Changes to an antibody Fv against an HTH merR-type domain

The target is an HTH merR-type domain-containing protein from Actinomycetes.

Target sequence: MRIGELAQATGTSTRALRHYEQSGLLTSRREANGYRTYDPERSVVRVRNIRQLLDVGLTLEDVQDFAPCLDGDVLAAVPSESKLRIARDRLSVLNARIAAQTEARDRLARALEEAEAAGGAA

Starting Fv, with VH and VL each numbered sequentially: VH: QVQLQQPGAELVKPGASVKLSCKASGYTFTNQFMNWVKQRPGQGLEWIGNIFPYNGTINYNERFKSKATLTVDTSSSTAYMQLSSLTSDDSAVYYCARRENGQEPLYYWGQGTLVTVSA VL: EIVMTQAAPSVPVTPGESVSISCRSSKSDLEDPEAYFLYWFLQRPGQSPQLLIYREILRASGVPDRFSGSGSGTAFTLRISRVEAEDVGVYYCLQSYASLLTFGAGTKLELK

Folding the sequences together gives this model.
């Protein structure tokens, strides 16, 4: 199947599939006409597994450590210590980004309150 | 312990080719990208490309696509970079580097190979 | 193509002071947060580069807590509090975008 068919079959974009291929998570064959084709059954399973790992908050770099497992049921496996460390590291990054966004929201809220108070006092 | 062993120096003539090696030990070679980085004397770091030994995926910096060819030999856990049509601009230290499992890219570095292109 | 800019080629510092080193990307990390990452490296004279910070904020193993990373979008900062003599060297930012890498030009930290 071609990249557009794979994107449609898995509910992804061709941009995302190109990122997966660059990251070594998805492979294709070059046809004689230069087009890339993907094994329909294997590629659909791999893309679905990649999406499941991304959906739980992992990054494409994290998913590279799962590359040998992407042909099976990746979420059914018992996590290794290295995979747990990946999850903890990702959680730390997410918590820091939440804290930064919360601070930015609080700054905006204070600025809005000050602006409204000044306009009201006029 | 993860180790990346590179030859210390290569002296080559202009117009020739050289094949640099990076022998890996202390981890599963096939599950990690191997990256190659150039540094000319007194200058910054430039990424050349990488290769994923698990399935042979290769990415090149566009500026090096006609200069460098990346390969691996999984049986010897060795990554190779061939540099073609050497000029004085190719005189540099060339590093191999890889990520730690569960950590970030370029955590482990070889000591670098000094390539000198001299008539 | 992504361009990484470190505007200051060098920064002089007195031991004990704090310093910030800046890096700007031509691409926002918010566009592809699962695929875009920023790292900081130190290269001491005569040595291979050493990873300091990964994924913008996490310290690599063995890196003192006086090193911290911050930033998002297109602007990133490495902060070094209480600079020591061993911190002298060239600091590089590096971005990774779906396993394609780009270094900044480097910022040299020099003792006054």
């Amino acid at each position: 199947m071609r990249i557009g068919e794979l994107a449609q079959a898995t509910g992804t974009s061709t941009r995302a599939l190109r990122h997966y291929e660059q990251s070594g998570l998805l492979t294709s064959r070059r046809e004689a006409n230069g087009y890339r084709t993907y094994d329909p059954e294997r590629s659909v399973v791999r893309v679905r597994n990649i999406r499941q790992l991304l959906d739980v908050g992992l990054t494409l770099e994290d998913v590279q450590d799962f590359a040998p497992c992407l042909d099976g049921d990746v979420l059914a496996a018992v996590p290794s210590e290295s995979k747990l460390r990946i999850a903890r590291d990702r959680l730390s990054v997410l918590n820091a980004r939440i804290a930064a966004q919360t601070e930015a929201r609080d700054r905006l809220a204070r600025a809005l309150e000050e602006a409204e108070a000044a306009g009201g006092a006029a | 312990q993860v180790q990346l062993q590179q030859p210390g120096a290569e002296l080559v003539k202009p117009g020739a080719s050289v094949k640099l090696s990076c022998k890996a030990s202390g981890y599963t070679f096939t599950n990690q990208f191997m990256n190659w980085v150039k540094q000319r004397p007194g200058q910054g770091l430039e990424w050349i490309g990488n290769i994923f030994p698990y399935n042979g995926t290769i990415n090149y910096n566009e500026r090096f696509k006609s200069k460098a060819t990346l390969t691996v030999d999984t049986s010897s856990s060795t990554a190779y970079m061939q540099l073609s049509s050497l000029t004085s601009d190719d005189s540099a230290v060339y590093y191999c580097a890889r990520r730690e499992n569960g950590q970030e890219p370029l955590y482990y570095w070889g000591q670098g190979t000094l390539v000198t292109v001299s008539a | 193509e992504i361009v990484m800019t470190q505007a200051a080629p060098s920064v002089p510092v007195t031991p004990g002071e704090s310093v910030s080193i800046s890096c700007r990307s031509s691409k926002s990390d918010l566009e592809d947060p699962e695929a875009y990452f920023l790292y900081w490296f130190l290269q001491r004279p005569g040595q291979s580069p050493q990873l300091l910070i990964y994924r913008e904020i996490l310290r690599a193993s063995g890196v003192p807590d006086r090193f911290s990373g911050s930033g998002s979008g297109t602007a990133f900062t490495l902060r070094i509090s209480r600079v020591e003599a061993e911190d002298v060297g060239v600091y590089y930012c590096l971005q990774s975008y779906a396993s394609l890498l780009t270094f900044g030009a480097g910022t040299k930290l020099e003792l006054k």

Every structure and outcome here is a model's prediction, not a laboratory measurement.

Step 1 applies VH T57->L / VL E34->S / VL A98->Y to the starting Fv, the first template. VH T57 rests on target G24, VL E34 hydrogen-bonds backbone to backbone with target L60, and VL A98 lies against target H19 while its backbone bonds to Q22. The variant is a much poorer predicted binder and is dropped. It has no reliable pose; tyrosine may crowd the space alanine occupied, but any of the changes could be responsible.

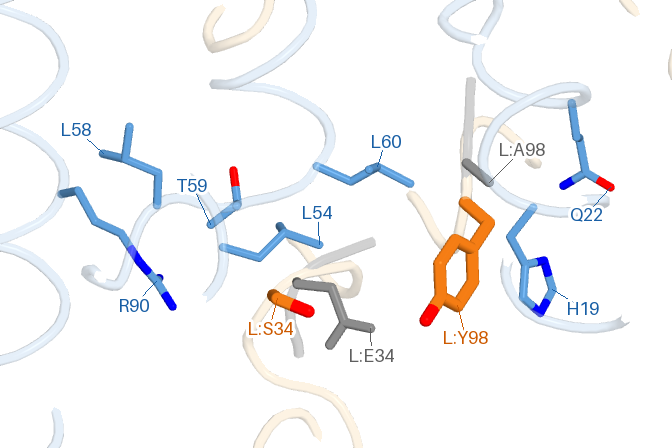
VL A98->Y / VL E34->S near target H19, Q22 and L60, with old side chains gray, new ones orange and target residues blue. The close-ups each come from a single predicted structure, whose polar contacts are dashed; only those that persist from model to model count as bonds in the text.

Step 2 is VH F52->Y / VL Y54->N / VL L100->A. VH F52 covers target G24 and A67, the framework residue VL Y54 hydrogen-bonds to target D89, and VL L100 leans on target Q22. These changes are expected to reduce affinity, so the template stays. VH Y52 keeps the old packing, but neither shortened VL residue holds a contact, and backbone bonds to target E61 and Q22 disappear elsewhere. Lost reach is the likely cost.

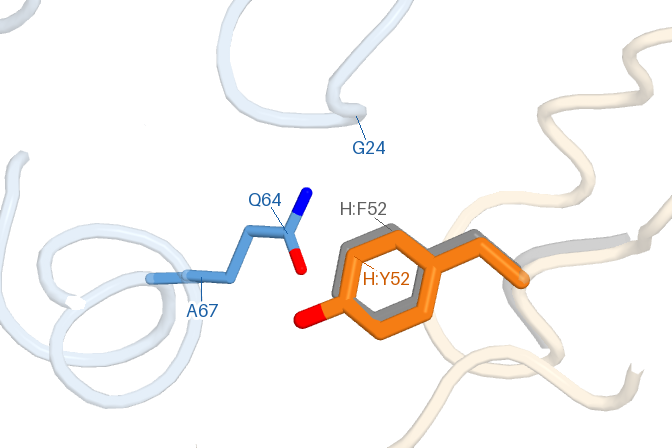
VH F52->Y beside target G24, Q64 and A67.

Step 3 makes VH R99->S / VL R55->Q. VH R99, in CDR-H3, forms a salt bridge with target D65 and bonds to the E61 backbone. VL R55, in CDR-L2, pairs with target D62 and hydrogen-bonds to T59. The result is a far poorer predicted binder and is not kept. The model cannot place it with confidence, probably because an acidic stretch of the target loses its positive partners.

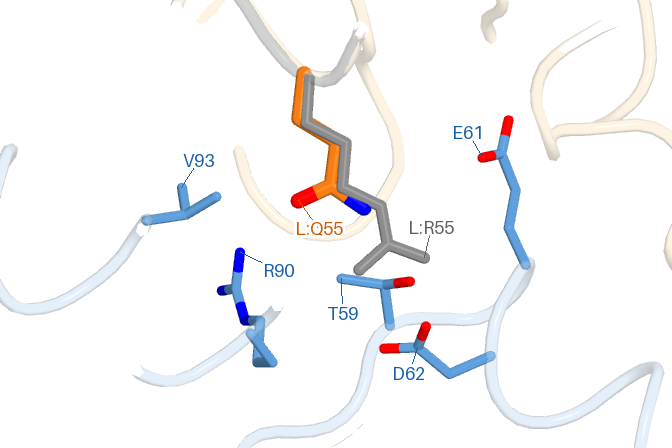
VL R55->Q laid onto the template's pose, near target T59, D62 and R90.

Step 4 tries VH F33->Q / VL A98->K. The VH F33 ring sits against target S23, G24 and Q64, and VL A98 meets target H19 and Q22. The pair is expected to reduce affinity and is set aside. VL K98 preserves alanine's contacts, whereas VH Q33 only grazes target Q64. VH F52 shifts toward target S23 and Q64 and leaves A67. A flexible amide probably makes a poor substitute for a flat ring on this surface.

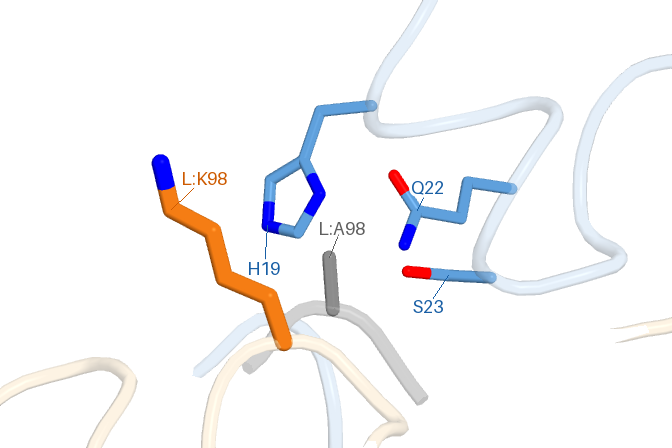
VL A98->K next to target H19, Q22 and S23.

Step 5 combines VL A35->H / VL E56->Q. VL A35 just brushes target H19 and L60, and VL E56 forms a salt bridge with target R97. This is a poorer predicted binder, leaving the template unchanged. VL H35 now packs against both neighbors, though VL Y97 loses its hold on target H19. VL Q56 has no lasting contact, so the lost charge pair may outweigh the added packing.

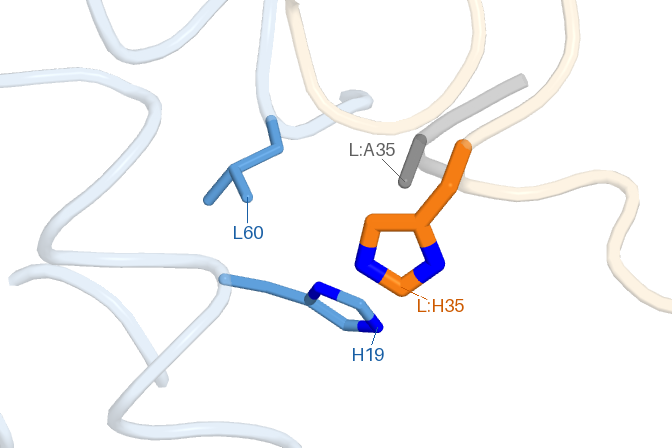
VL A35->H by target H19 and L60.

Step 6 introduces VH G102->K / VL Y39->S / VL S99->G. The VH G102 backbone hydrogen-bonds to target D65, VL Y39 to target E61, and VL S99 to target Q64. The set is expected to reduce affinity sharply and is discarded. No dependable pose emerges. Serine is probably too short to replace tyrosine's bond, glycine has no hydroxyl to offer, and lysine may not fit the CDR-H3 loop.

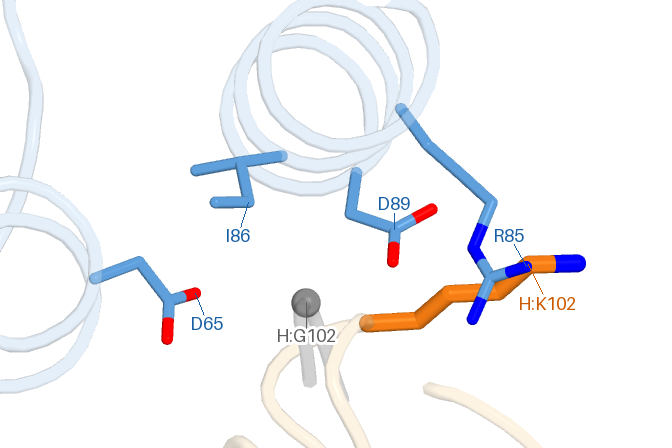
VH G102->K overlaid on the template's pose, near target D65, R85, I86 and D89.

Step 7 is VH F52->D / VL R55->E, replacing the ring over target G24 and A67 and the arginine that meets target T59 and D62. A much poorer predicted binder results, and the template stands. The binding arrangement is unresolved. Reversing the VL charge would face target D62 with another acid, while the VH aspartate gives up aromatic packing; both plausibly hurt.

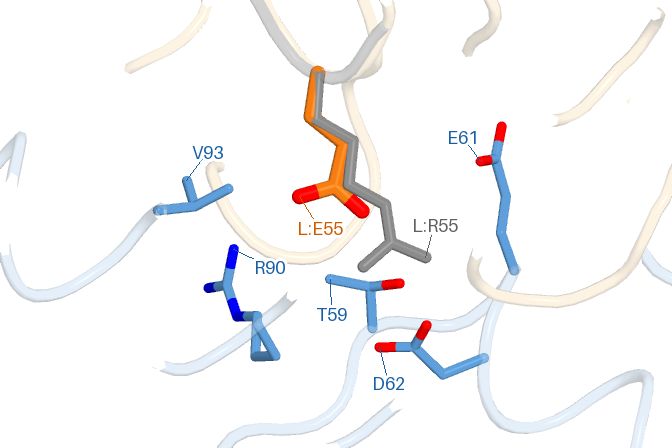
VL R55->E set on the template's pose beside target T59, E61, D62 and R90.

Step 8 brings VH T57->W / VH N59->D / VL L100->F. VH T57 touches target G24, VH N59 hydrogen-bonds to the target Q22 backbone, and VL L100 packs against that same glutamine. Together they are expected to reduce affinity greatly, and none is retained. With no trustworthy pose, the cause is uncertain. The larger rings may crowd this patch, and aspartate cannot donate a hydrogen bond as asparagine does.

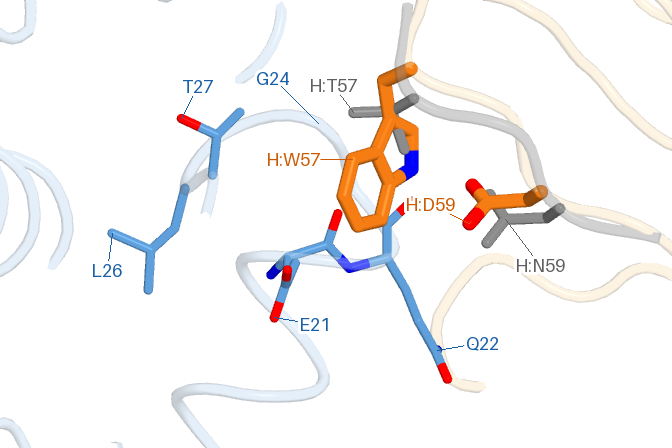
VH T57->W / VH N59->D placed on the template's pose, around target Q22, G24 and T27.

Step 9 pairs VH F33->Y / VH G102->D. VH F33 lies on target S23, G24 and Q64, and VH G102 bonds through its backbone to target D65. The variant is a far poorer predicted binder and is abandoned. It settles into no convincing pose. An acid close to target D65 could be repelled, and the extra hydroxyl may lack room in the ring's site.

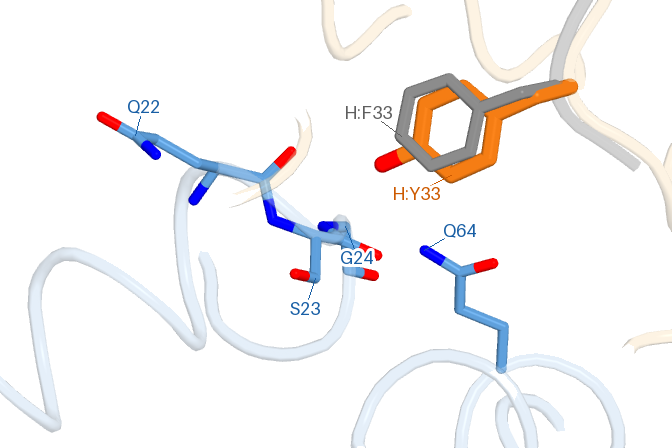
VH F33->Y superimposed on the template's pose, with target S23, G24 and Q64.

Step 10 makes VL E34->L / VL F37->I / VL L58->F. VL E34 has its backbone bond to target L60, VL F37 covers target T59 and E61, and VL L58 touches target V93. Predicted affinity is about unchanged, and the template is kept. VL L34 retains the backbone bond, which needs no particular side chain, and adds packing on target L54. VL F58 extends to target S92, while VL I37 keeps target E61 but loses T59. The gains and losses may cancel.

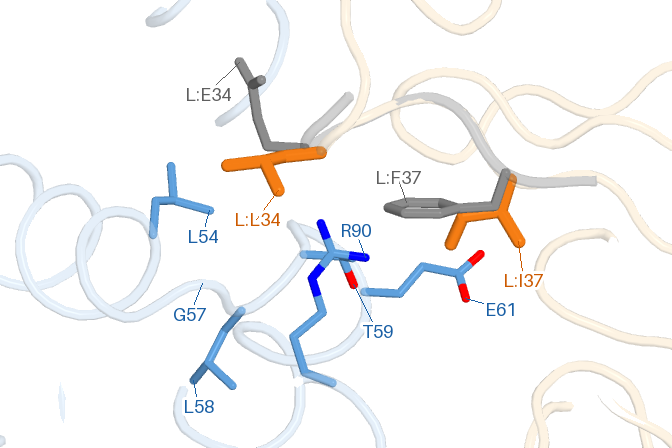
VL E34->L / VL F37->I near target L54, T59 and E61.

Step 11 tests VH E100->Q / VL A98->V. VH E100 forms a salt bridge with target R85, and VL A98 has its contacts with target H19 and Q22. This is a better predicted binder and becomes the template. VL V98 packs on both target residues and keeps the backbone bond to Q22. VH Q100 holds no steady contact, and VL Y97 lets go of target H19. Valine may fill the site without tyrosine's bulk or lysine's charge, and removing an acid may suit the nearby acidic surface, but the two effects cannot be separated.

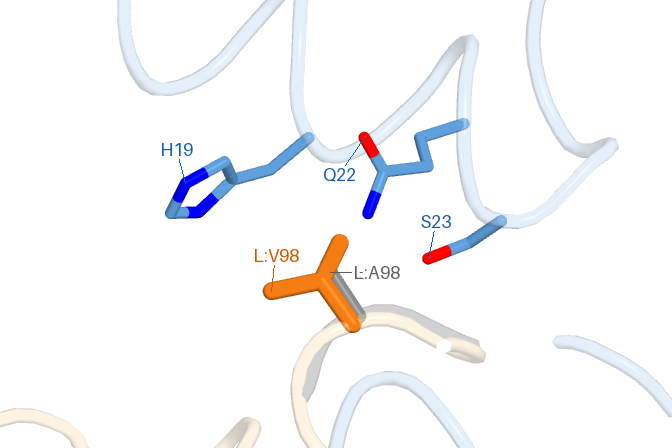
VL A98->V against target H19, Q22 and S23.

Step 12 applies VH Q100->K / VL Y54->I / VL Y97->V. VH Q100 has no regular partner, VL Y54 packs on and hydrogen-bonds to target D89, and VL Y97 hydrogen-bonds to target R15. The changes are expected to reduce affinity and are not carried forward. VH K100 and VL I54 make no stable contacts, and VL V97 only skims target E61. Also gone are the links from VL D32, E34 and Y39 to target R15, L60 and E61, respectively. Losing the tyrosines probably loosens the wider VL interface.

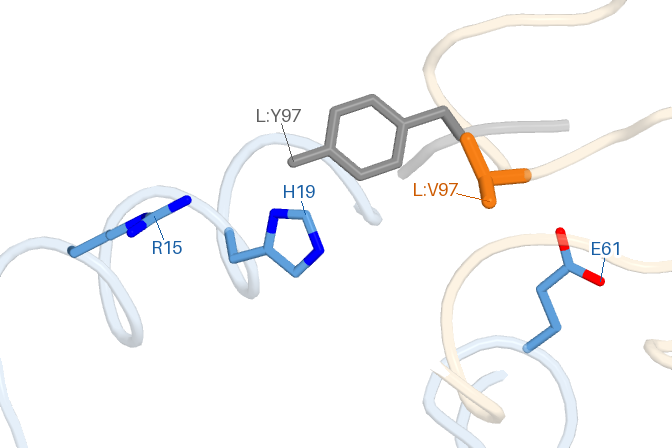
VL Y97->V with target R15, H19 and E61.

Step 13 is VH Q103->D / VL D29->L / VL F37->E. VH Q103 rests on target R85, VL D29 lightly touches target R97, and VL F37 lies over target T59 and E61. The combination is expected to enhance affinity and becomes the new template. VL E37 keeps that packing, hydrogen-bonds to target T59 and forms a salt bridge with R90, despite sitting near the acids E61 and D62. VL R55 trades a salt bridge with target E61 for one with D89. VH D103 and VL L29 have no persistent contacts, so the new polar network is the likeliest explanation, though no variant isolates it.

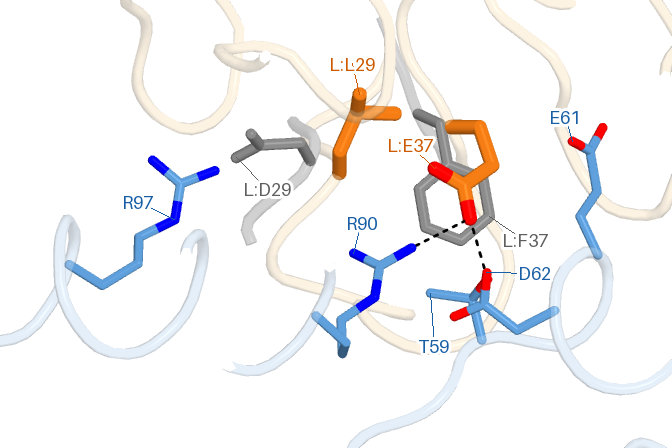
VL F37->E / VL D29->L with target T59, E61, D62, R90 and R97.

Step 14 tries VH F52->Y / VH N101->R / VL E56->W. VH F52 sits on target G24, VH N101 hydrogen-bonds to target D65 and packs against it and I86, and VL E56 pairs with target R97. The variant is a poorer predicted binder, so the template holds. VH Y52 keeps its contact, but VH R101 hardly reaches target D65 despite its opposite charge, and VL W56 only brushes target R90, V93 and R97. Specific polar bonds appear to be worth more here than larger side chains.

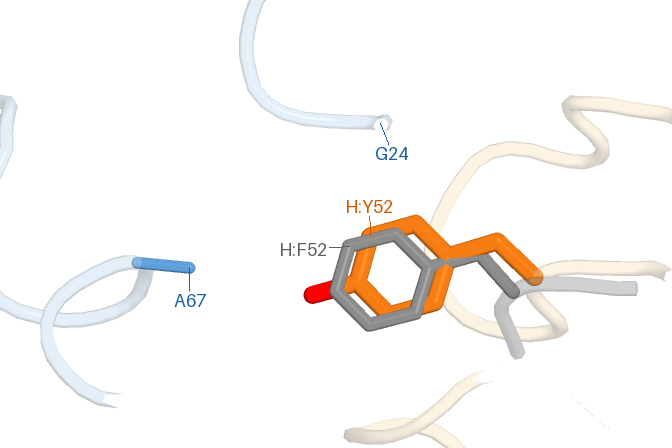
VH F52->Y near target G24 and A67.

Step 15 makes VL E56->D / VL I57->Y, neighbors in CDR-L2 that respectively pair with target R97 and pack on V93. They are expected to reduce affinity severely and are dropped. The model finds no secure placement. Aspartate keeps the charge but may fall short of the arginine, and tyrosine may be too large against this helix.

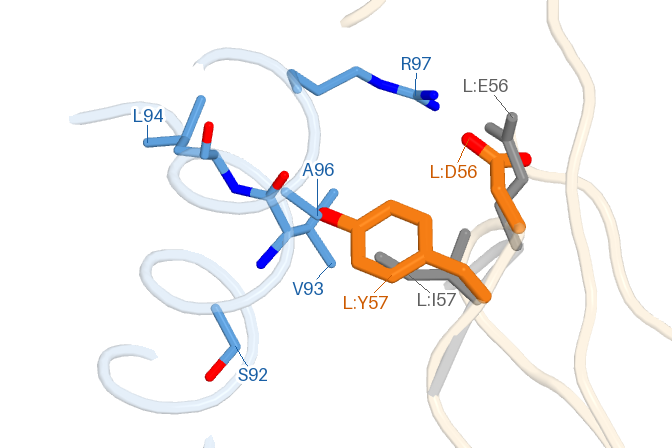
VL I57->Y / VL E56->D laid over the template's pose, beside target V93, A96 and R97.

Step 16 combines VL E34->F / VL L58->K / VL L100->H. In this template VL E34 pairs with target R51, packs on L54 and bonds to the L60 backbone. VL L58 lies on target D89 and V93, and VL L100 on target Q22. This is a much poorer predicted binder and is not adopted. Its pose is too uncertain to read. Phenylalanine would forfeit the salt bridge, although leucine was tolerated there earlier, so bulk or the more polar replacements for the two leucines may matter more.

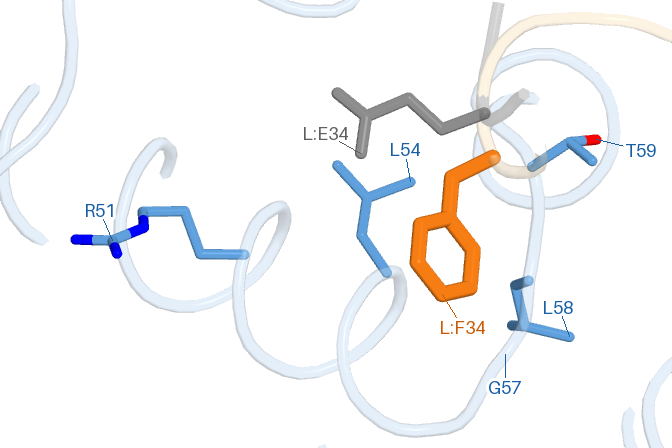
VL E34->F shown on the template's pose, near target R51, L54 and T59.

The best design is the template from step 13, carrying VH E100->Q / VH Q103->D / VL D29->L / VL F37->E / VL A98->V. It is a much better predicted binder than the starting Fv, with a moderately confident interface.

Final sequence: VH: QVQLQQPGAELVKPGASVKLSCKASGYTFTNQFMNWVKQRPGQGLEWIGNIFPYNGTINYNERFKSKATLTVDTSSSTAYMQLSSLTSDDSAVYYCARRQNGDEPLYYWGQGTLVTVSA VL: EIVMTQAAPSVPVTPGESVSISCRSSKSLLEDPEAYELYWFLQRPGQSPQLLIYREILRASGVPDRFSGSGSGTAFTLRISRVEAEDVGVYYCLQSYVSLLTFGAGTKLELK

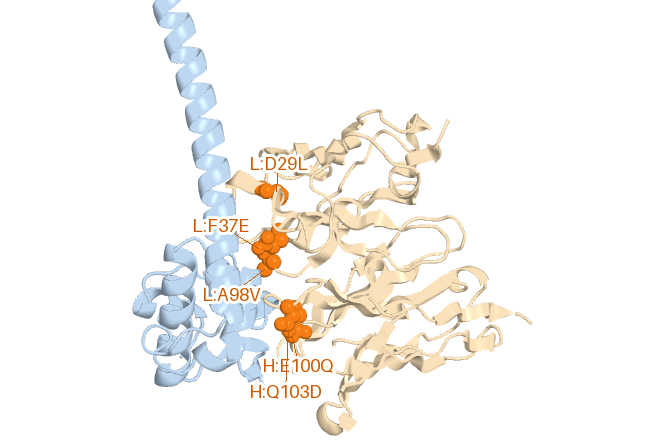
The whole final complex, with the target pale blue, the Fv pale orange and side chains that differ from the start as orange spheres.

The predictions favor a binder that matches this target's charges patch by patch, though every step mixes changes and single-position preferences remain inferences. The acidic stretch of target E61, D62 and D65 favors arginines at VH 99 and VL 55, supported by hydrogen bonds from VH N101 and VL Y39. Target D89 suits the tyrosine at VL 54. Target R90 and R97 favor glutamates at VL 37 and VL 56, while R15 pairs with VL D32.

For packing, the models favor phenylalanines at VH 33 and VH 52 over target G24 and its neighbors, a compact valine at VL 98 against target H19 and Q22, and leucine at VL 100. Aliphatic side chains at VL 57 and VL 58 suit target V93. The predictions argue against removing the arginines, shortening the hydrogen-bonding tyrosines, placing a charged side chain at VH G102, or adding bulk at VH 57 and VL 57.